# Fitting a helical minibinder to a CHRD domain

A surface that mixes exposed hydrophobic groups with charged ones poses a double problem: a binder must cover the former without stranding the latter away from water or a counter-charge. The site considered here, on a CHRD domain-containing protein from Hyphomicrobium, was such a patch of strands and loops.

Target sequence: MPATAIRAVIFGLALAGAGACTSASAEMLRFKADLLPVAGTGSTASGSLNADYDTDSKKLTWSGSYKGVGTYATSASFHGAPAGPRRAFVRILNFDSPFEGTAILSAPQGEGLLAGEWSLVIRTAGFPKGELRGQLVRN

Starting minibinder, 72 residues: NLLAERFERAMERFKEKAKFKDPELRKEAKEGLELFQGLMEKALEKNASDEELYRIYERLEAFMEEVIEEDQ

The predicted pose of the binder on its target:
Amino acid sequence: MPATAIRAVIFGLALAGAGACTSASAEMLRFKADLLPVAGTGSTASGSLNADYDTDSKKLTWSGSYKGVGTYATSASFHGAPAGPRRAFVRILNFDSPFEGTAILSAPQGEGLLAGEWSLVIRTAGFPKGELRGQLVRN
Amino acid sequence: NLLAERFERAMERFKEKAKFKDPELRKEAKEGLELFQGLMEKALEKNASDEELYRIYERLEAFMEEVIEEDQ
């Protein structure tokens, strides 16, 4: 690489360092879930959710939508690990599509979210045990 | 309205049946019941359709089932 590229690398390290020095928003983490039909339902519904998690305040903020359910939604909730200290169940009471909301997570709930243990389940009148499900993943 | 009466009876049945020892679960149950009560009252004030009232009722039923399962 020519001397210009070497200066750019050094200058780029300074910019990366400046970015690291100025980035206080490392505590705001983003998640996405793709809502797909639960196995066995035969549903053609789909949806998505985006969520932001502030690791300082423990505030989770989400927005989501779904379409193509054959009946209507009857509940929605986030589910953590099935057992153990990071198990979580967070209800979404305003779940008509499109929907949004917030919740303050406990420390174990936040740890489970960061570990990729959370999913979103949409239940409907036609599928009371769930029609749509999606894993929350960092994006 | 008959759906509103079914709604109220469902709320009373769950209150009597659910003896939650977990105070956080009792708080969540109380807050959820208040939310659904408010939704039903608002729907009745605006003369919402029977389909809308029935959806509120079914959402209450789903909520209460989840709370009872969580208590177990």
């Amino acid at each position: 690489m020519p001397a210009t590229a070497i200066r750019a690398v050094i200058f780029g390290l300074a910019l990366a360092g400046a970015g690291a020095c100025t980035s206080a928003s490392a505590e705001m983490l983003r998640f996405k879930a793709d809502l797909l039909p639960v196995a066995g339902t035969g549903s053609t519904a789909s949806g998505s959710l985006n969520a932001d998690y502030d690791t300082d305040s423990k505030k989770l903020t989400w927005s989501g939508s779904y379409k193509g359910v054959g009946t209507y939604a009857t509940s929605a909730s986030f589910h953590g690990a099935p057992a153990g200290p990071r198990r979580a169940f967070v209800r979404i009471l305003n779940f008509d599509s499109p929907f949004e909301g917030t919740a303050i997570l406990s420390a174990p709930q936040g740890e489970g979210l960061l570990a990729g243990e959370w999913s979103l389940v949409i239940r409907t009148a036609g599928f009371p045990k769930g029609e749509l499900r999606g894993q929350l993943v960092r994006n | 309205n008959l759906l509103a009466e079914r709604f109220e009876r469902a709320m009373e049945r769950f209150k009597e049946k659910a003896k939650f020892k977990d105070p956080e679960l009792r708080k969540e149950a109380k807050e959820g019941l208040e939310l659904f009560q408010g939704l039903m009252e608002k729907a009745l004030e605006k003369n919402a359709s029977d389909e809308e009232l029935y959806r509120i009722y079914e959402r209450l039923e789903a909520f209460m089932e989840e709370v009872i399962e969580e208590d177990q």

All structures were predicted, and each mutation's effect on binding was computed from the modelled interface rather than measured.

At the outset, binder helix 3 ran from the target's loop residues Tyr72, Phe95 and Asp96 across strands bearing Thr74, Ser75, Phe89, Arg91 and Arg123. Helix 2 reached target Arg91 and Leu93. Each round mutated the template, meaning the best design so far.

## The contact faces of helices 2 and 3

Round 1 combined F20Y, L35A and A62E, and the predicted effect was strongly negative. Binder Leu35 in helix 2 had rested against target Leu93, and Ala62 in helix 3 against target Thr74, while the loop residue Phe20 had no stable partner. The variant could not be placed reliably. Lost hydrophobic cover or a crowded carboxylate may have been responsible, but the mutations were not tested separately.

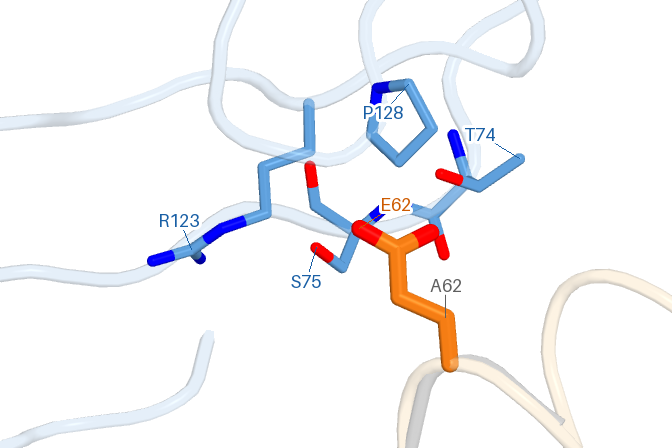
A62E laid onto the earlier pose near target Thr74, Ser75, Arg123 and Pro128, with the old side chain gray, the new one orange and target residues blue. Dashes in these pictures mark polar contacts in a single prediction; only those that persist from model to model count as bonds in the text.

In round 2, E28P, R55E and R59E together had a large negative predicted effect. Binder Glu28 had paired with target Arg91, Arg55 had lain against target Tyr72, and Arg59 had formed a salt bridge with target Asp96. No dependable pose emerged. Proline could have distorted helix 2, and Glu59 could have repelled the aspartate, although neither cause was isolated. The starting design remained the template.

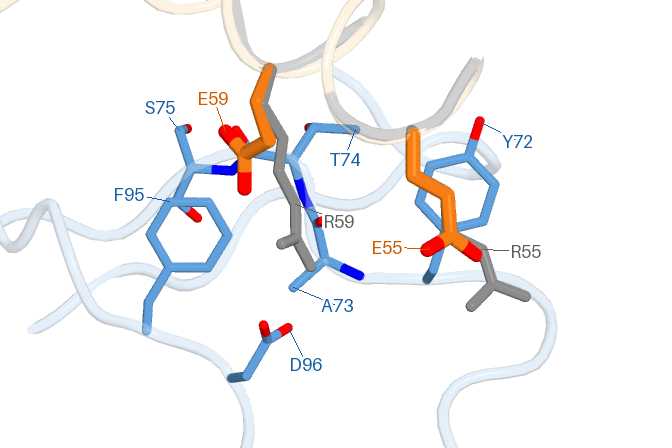
R59E and R55E laid onto the earlier pose, with target residues including Tyr72, Thr74, Phe95 and Asp96.

Round 3 made L35F alone, with a positive predicted effect. Where leucine had met only target Leu93, phenylalanine also reached Asn94, suggesting that the broader ring covered this loop better. Binder Arg59 meanwhile moved its hydrogen bond from the backbone of target Ala73 to that of Leu93. L35F was carried forward.

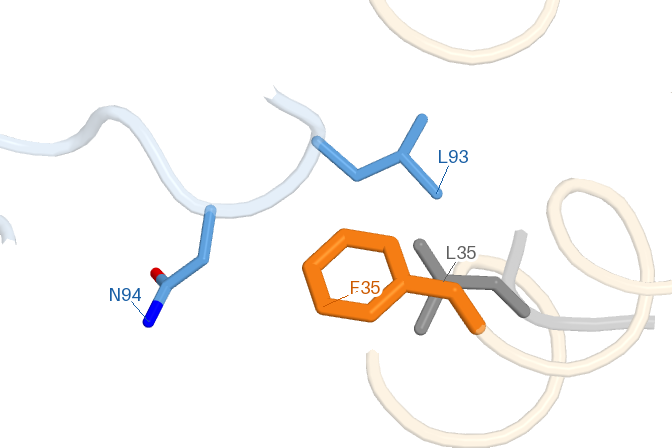
L35F beside target Leu93 and Asn94.

## Along helix 3

The predicted effect of I68L, in round 4, was essentially neutral. Neither isomer made a lasting target contact from this position near the end of the helix, so moving the branch point presumably changed little at the interface. The template kept Ile68.

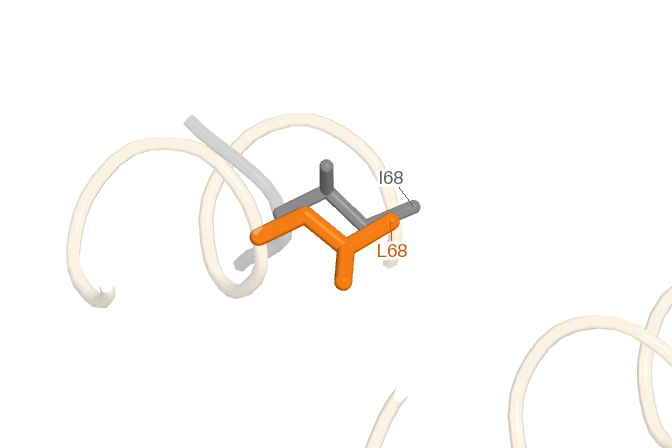
I68L, with no target residue close enough to be drawn.

Round 5 introduced A62V, and the predicted effect was positive. Alanine had sat against target Thr74, whereas valine only grazed Thr74 and Ser75, so its own contacts did not explain the gain. Binder Glu58, one turn away, did acquire packing against that threonine, and the larger side chain may have adjusted how the helix lay on the strand. Val62 entered the template.

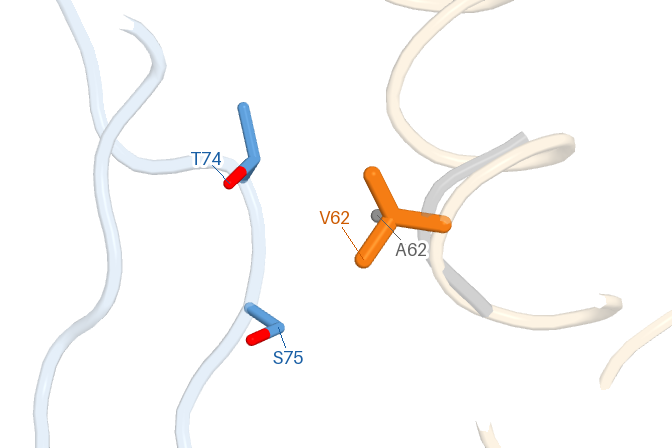
A62V beside target Thr74 and Ser75.

V67I followed in round 6, with a negligible predicted effect. Both valine and isoleucine merely brushed target Arg91, and the extra carbon apparently found nothing useful to cover. The mutation was not retained.

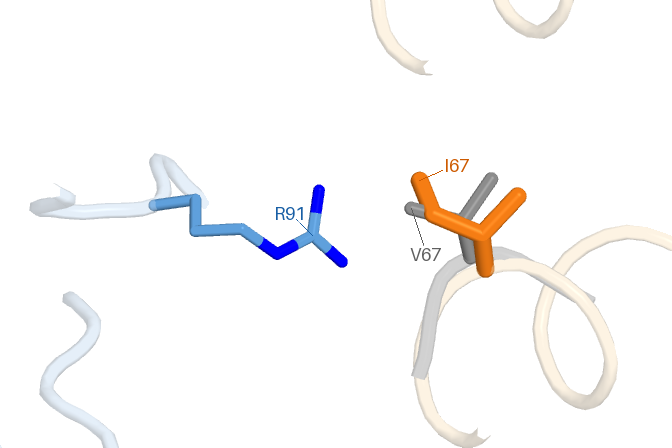
V67I near target Arg91.

For F63Y, in round 7, the predicted effect was negative. Either ring lay against target Arg91 and Leu93. Elsewhere, binder Glu66 gained a backbone hydrogen bond with target Arg91, and binder Glu28 lost a salt bridge to target Arg87. One plausible reading was that the added hydroxyl was costly to accommodate beside a leucine and the aliphatic stem of an arginine. Phe63 stayed.

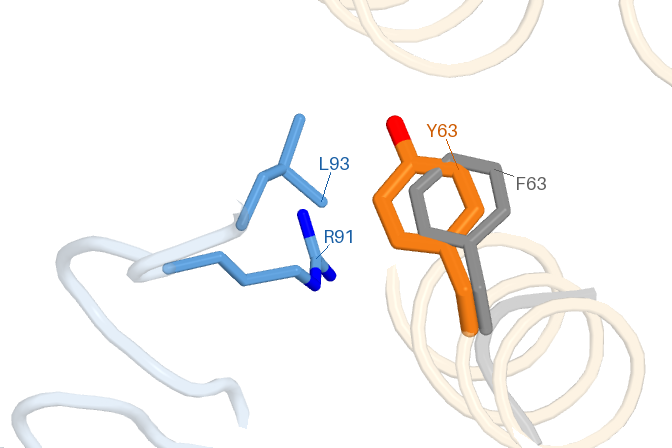
F63Y with target Arg91 and Leu93.

Round 8 tested R59K, which had a positive predicted effect. Lysine preserved the packing against target Phe95 and the salt bridge to Asp96, but gave up arginine's contact with Thr74 and hydrogen bond to the Leu93 backbone. Binder Glu28 and Glu70 also lost salt bridges to target Arg87, which argued against such a loss being decisive in round 7.

The contacts alone did not account for the improvement. Perhaps the slimmer lysine supplied the charge while fitting more easily against the loop. Lys59 joined Phe35 and Val62 in the template.

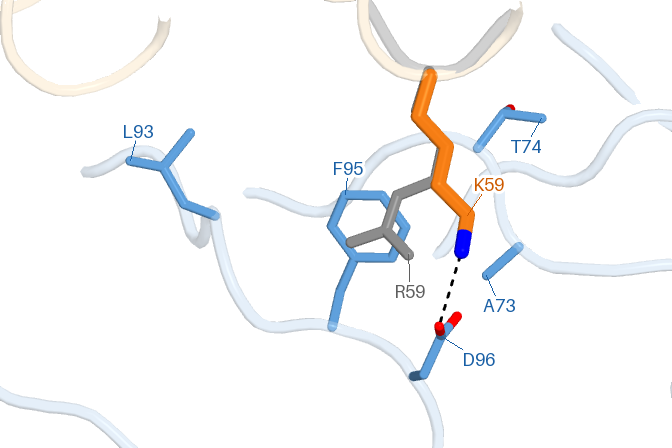
R59K among target Ala73, Thr74, Leu93, Phe95 and Asp96.

## Charges around the periphery

E16R, the mutation of round 9, was about neutral in its predicted effect. This helix 1 position had no persistent target contact with either charge. A salt bridge appeared between binder Glu70 and target Arg86 without evident benefit, and the template was unchanged.

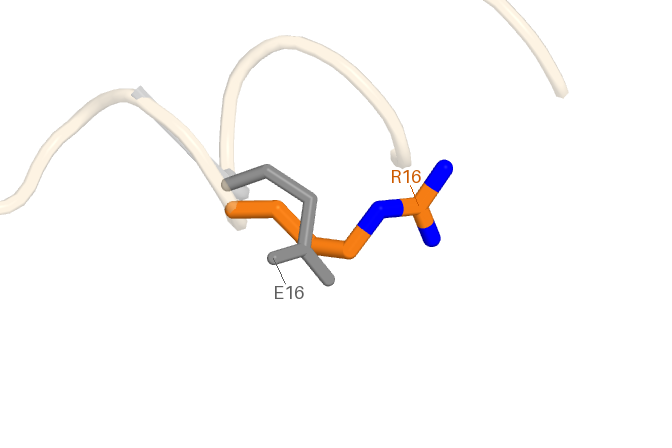
E16R, with no target residue near enough to show.

Round 10 brought V67E and a negative predicted effect. Valine had scarcely reached target Arg91, while glutamate packed against it and formed a salt bridge. However, binder Glu70 lost its own bridge to that arginine and paired with target Arg87 instead. The new carboxylate seemed to have displaced an existing partner, possibly adding repulsion to an already acidic stretch of helix 3. Val67 was kept.

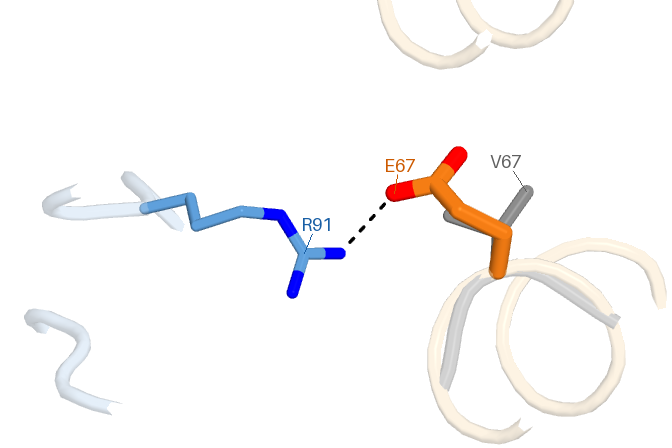
V67E near target Arg91, with the old binder laid onto the new pose.

## Facing the target's loops

Round 11 joined R26E, R55H and E58V, and their combined predicted effect was positive. Position 26 in helix 2 had no regular target contact before or after. In helix 3, His55 took over arginine's packing against target Tyr72, and Val58 kept contact with that ring while giving up glutamate's hydrogen bond to it.

A compact nonpolar neighbor may have suited the tyrosine better than a carboxylate did, but no single mutation could be credited. All three passed into the template.

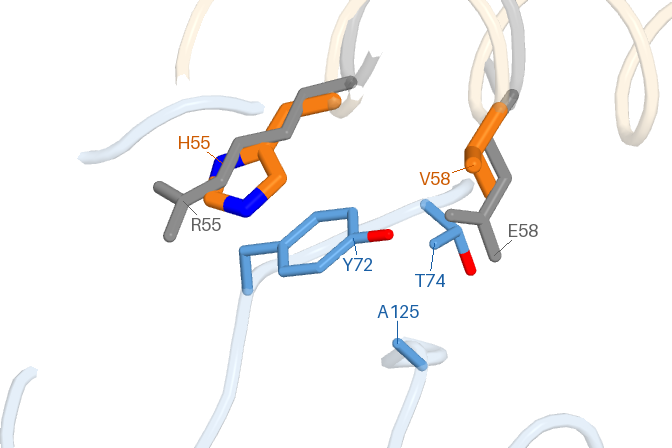
E58V and R55H with target Tyr72, Thr74 and Ala125.

With K59W in round 12, the predicted effect was strongly negative. Tryptophan lay against target Phe95 and Asp96 and hydrogen-bonded to the backbone of Ala73, but the salt bridge to Asp96 disappeared and the binder shifted on the target. The bulky, uncharged indole probably both crowded the site and deprived the aspartate of the counter-charge that lysine or arginine had offered. The template retained Lys59.

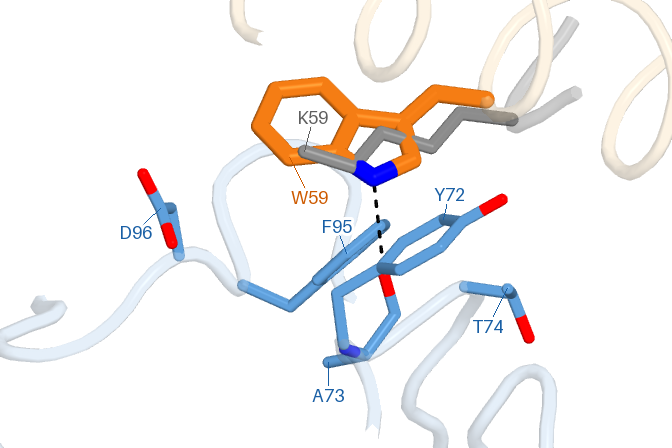
K59W among target Tyr72, Ala73, Thr74, Phe95 and Asp96.

Round 13 examined F35Y, whose predicted effect was roughly neutral. Tyrosine covered target Leu93 and Asn94 just as phenylalanine had. A hydroxyl was thus tolerated here, unlike at binder position 63, perhaps because it could remain in water. Phe35 was left in place.

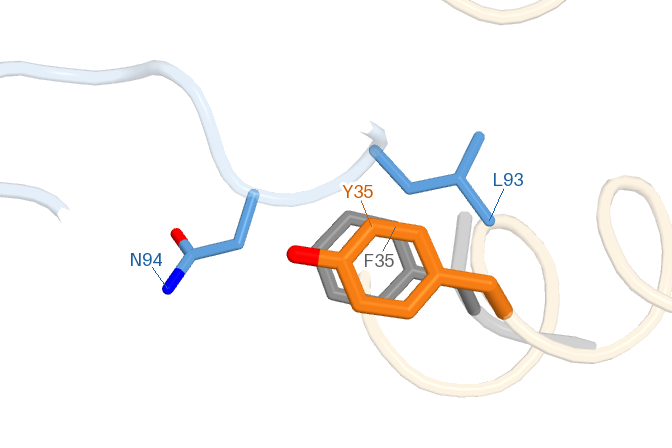
F35Y beside target Leu93 and Asn94.

H55M, in round 14, had no appreciable predicted effect. Methionine rested on target Tyr72, as histidine and arginine had before it, which suggested that this contact demanded no particular side-chain chemistry. His55 remained in the template.

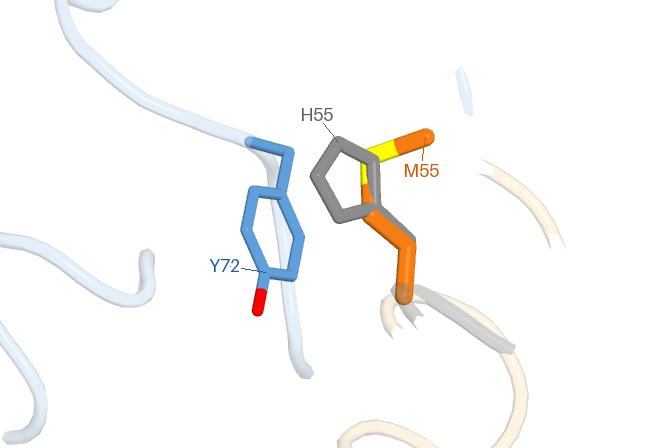
H55M beside target Tyr72.

## The strand surface and the flank of helix 2

In round 15, V67M gave a near-neutral predicted effect. Although longer and more flexible than valine, methionine still made only glancing contact with target Arg91. It was not adopted. The three nonpolar residues tried at this binder position had behaved alike, and only glutamate had carried a penalty.

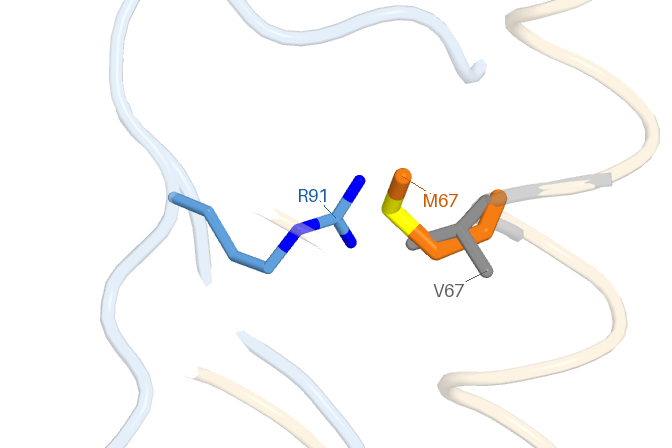
V67M near target Arg91.

Round 16 made the mutation E66W, and the predicted effect was approximately neutral. Binder Glu66 had hydrogen-bonded to target Ser75 and formed salt bridges with Arg91 and Arg123. Tryptophan instead spread over target Ser75, Ser77, Phe89 and Arg91, while binder Phe36 gained contact with target Phe95. Broader packing appeared to compensate for the lost polar bonds without surpassing them, and the template kept glutamate.

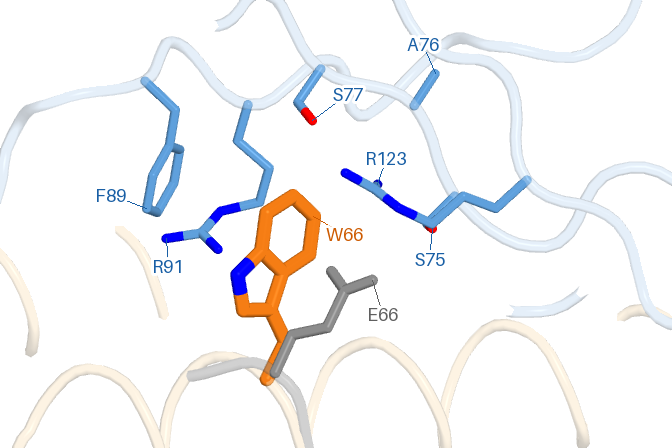
E66W with target Ser75, Ala76, Ser77, Phe89, Arg91 and Arg123.

Little predicted effect came from E31S in round 17. Glu31, on binder helix 2, had only skimmed target Leu93, and the shorter serine made no sustained contact. So light a touch had probably contributed little. The template stayed as it was.

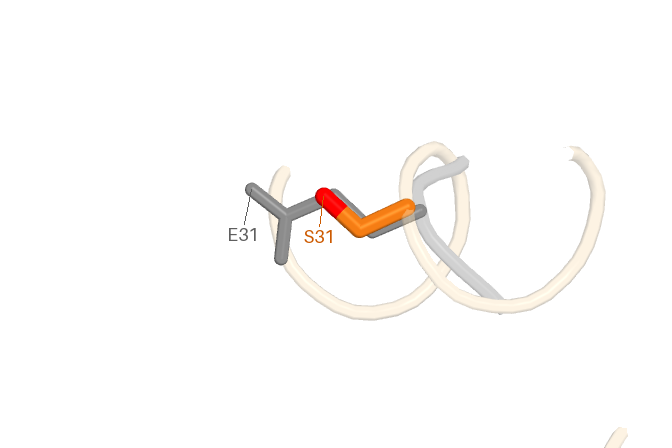
E31S, with no target residue within drawing range.

Round 18 combined E31V, H55S and E70D, for a broadly neutral predicted effect. Val31 brushed target Leu93 as glutamate had, and Ser55 still met target Tyr72. Asp70 held the salt bridge to target Arg91 but lost the packing against Phe89, consistent with its shorter reach. Binder Phe36 again gained contact with target Phe95. Small gains and losses could have cancelled, and none of the mutations was kept.

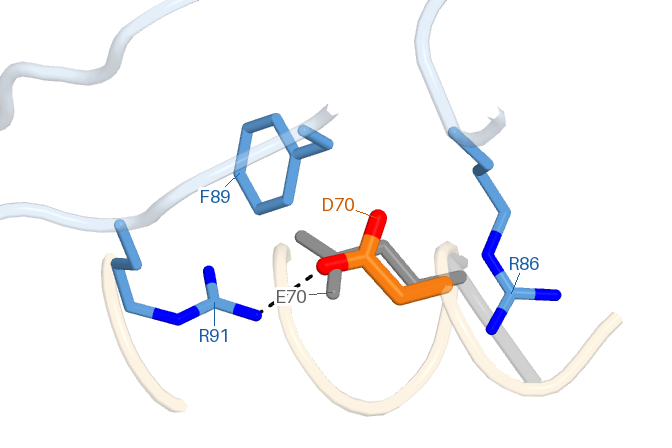
E70D with target Arg86, Phe89 and Arg91.

## The whole interface

The best design was the template established in round 11, carrying R26E, L35F, R55H, E58V, R59K and A62V. Their overall predicted effect relative to the start was strongly positive, and the interface was modelled with confidence.

Final sequence: NLLAERFERAMERFKEKAKFKDPELEKEAKEGLEFFQGLMEKALEKNASDEELYHIYVKLEVFMEEVIEEDQ

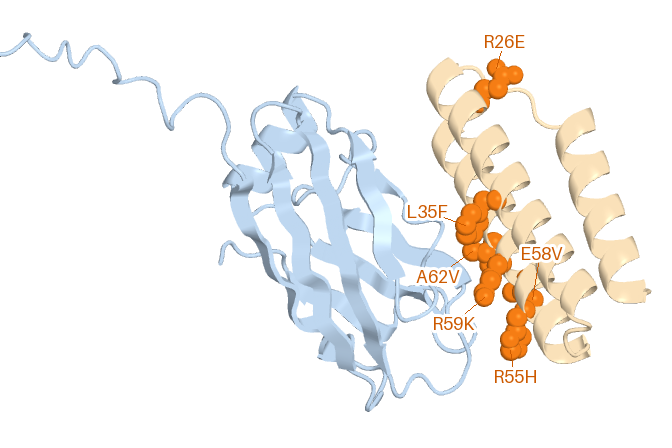
The final complex, with the target pale blue, the binder pale orange and side chains that differ from the start as orange spheres.

The predictions favored aromatic cover for target Leu93, supplied by binder Phe35, Phe36 and Phe63. Position 35 accepted phenylalanine or tyrosine, both of which extended to target Asn94, whereas position 63 preferred phenylalanine. At position 59 they favored a slender cation, lysine over arginine, lying along target Phe95 and pairing with Asp96. Valine was preferred to alanine at position 62, opposite target Thr74. His55 and Val58 covered target Tyr72, although their benefit was seen only in a group of mutations and position 55 was permissive.

Toward the strands, the favored design offered Glu28, Glu66 and Glu70 to target Arg91, with Glu66 also reaching target Ser75 and Arg123; tryptophan served about equally at position 66. The predictions argued against a further acid at binder position 67, a hydroxyl on the ring at 63 and, especially, tryptophan at 59. They also disfavored the combinations that trimmed position 35 while charging 62, or put proline in helix 2 while reversing the charges at 55 and 59.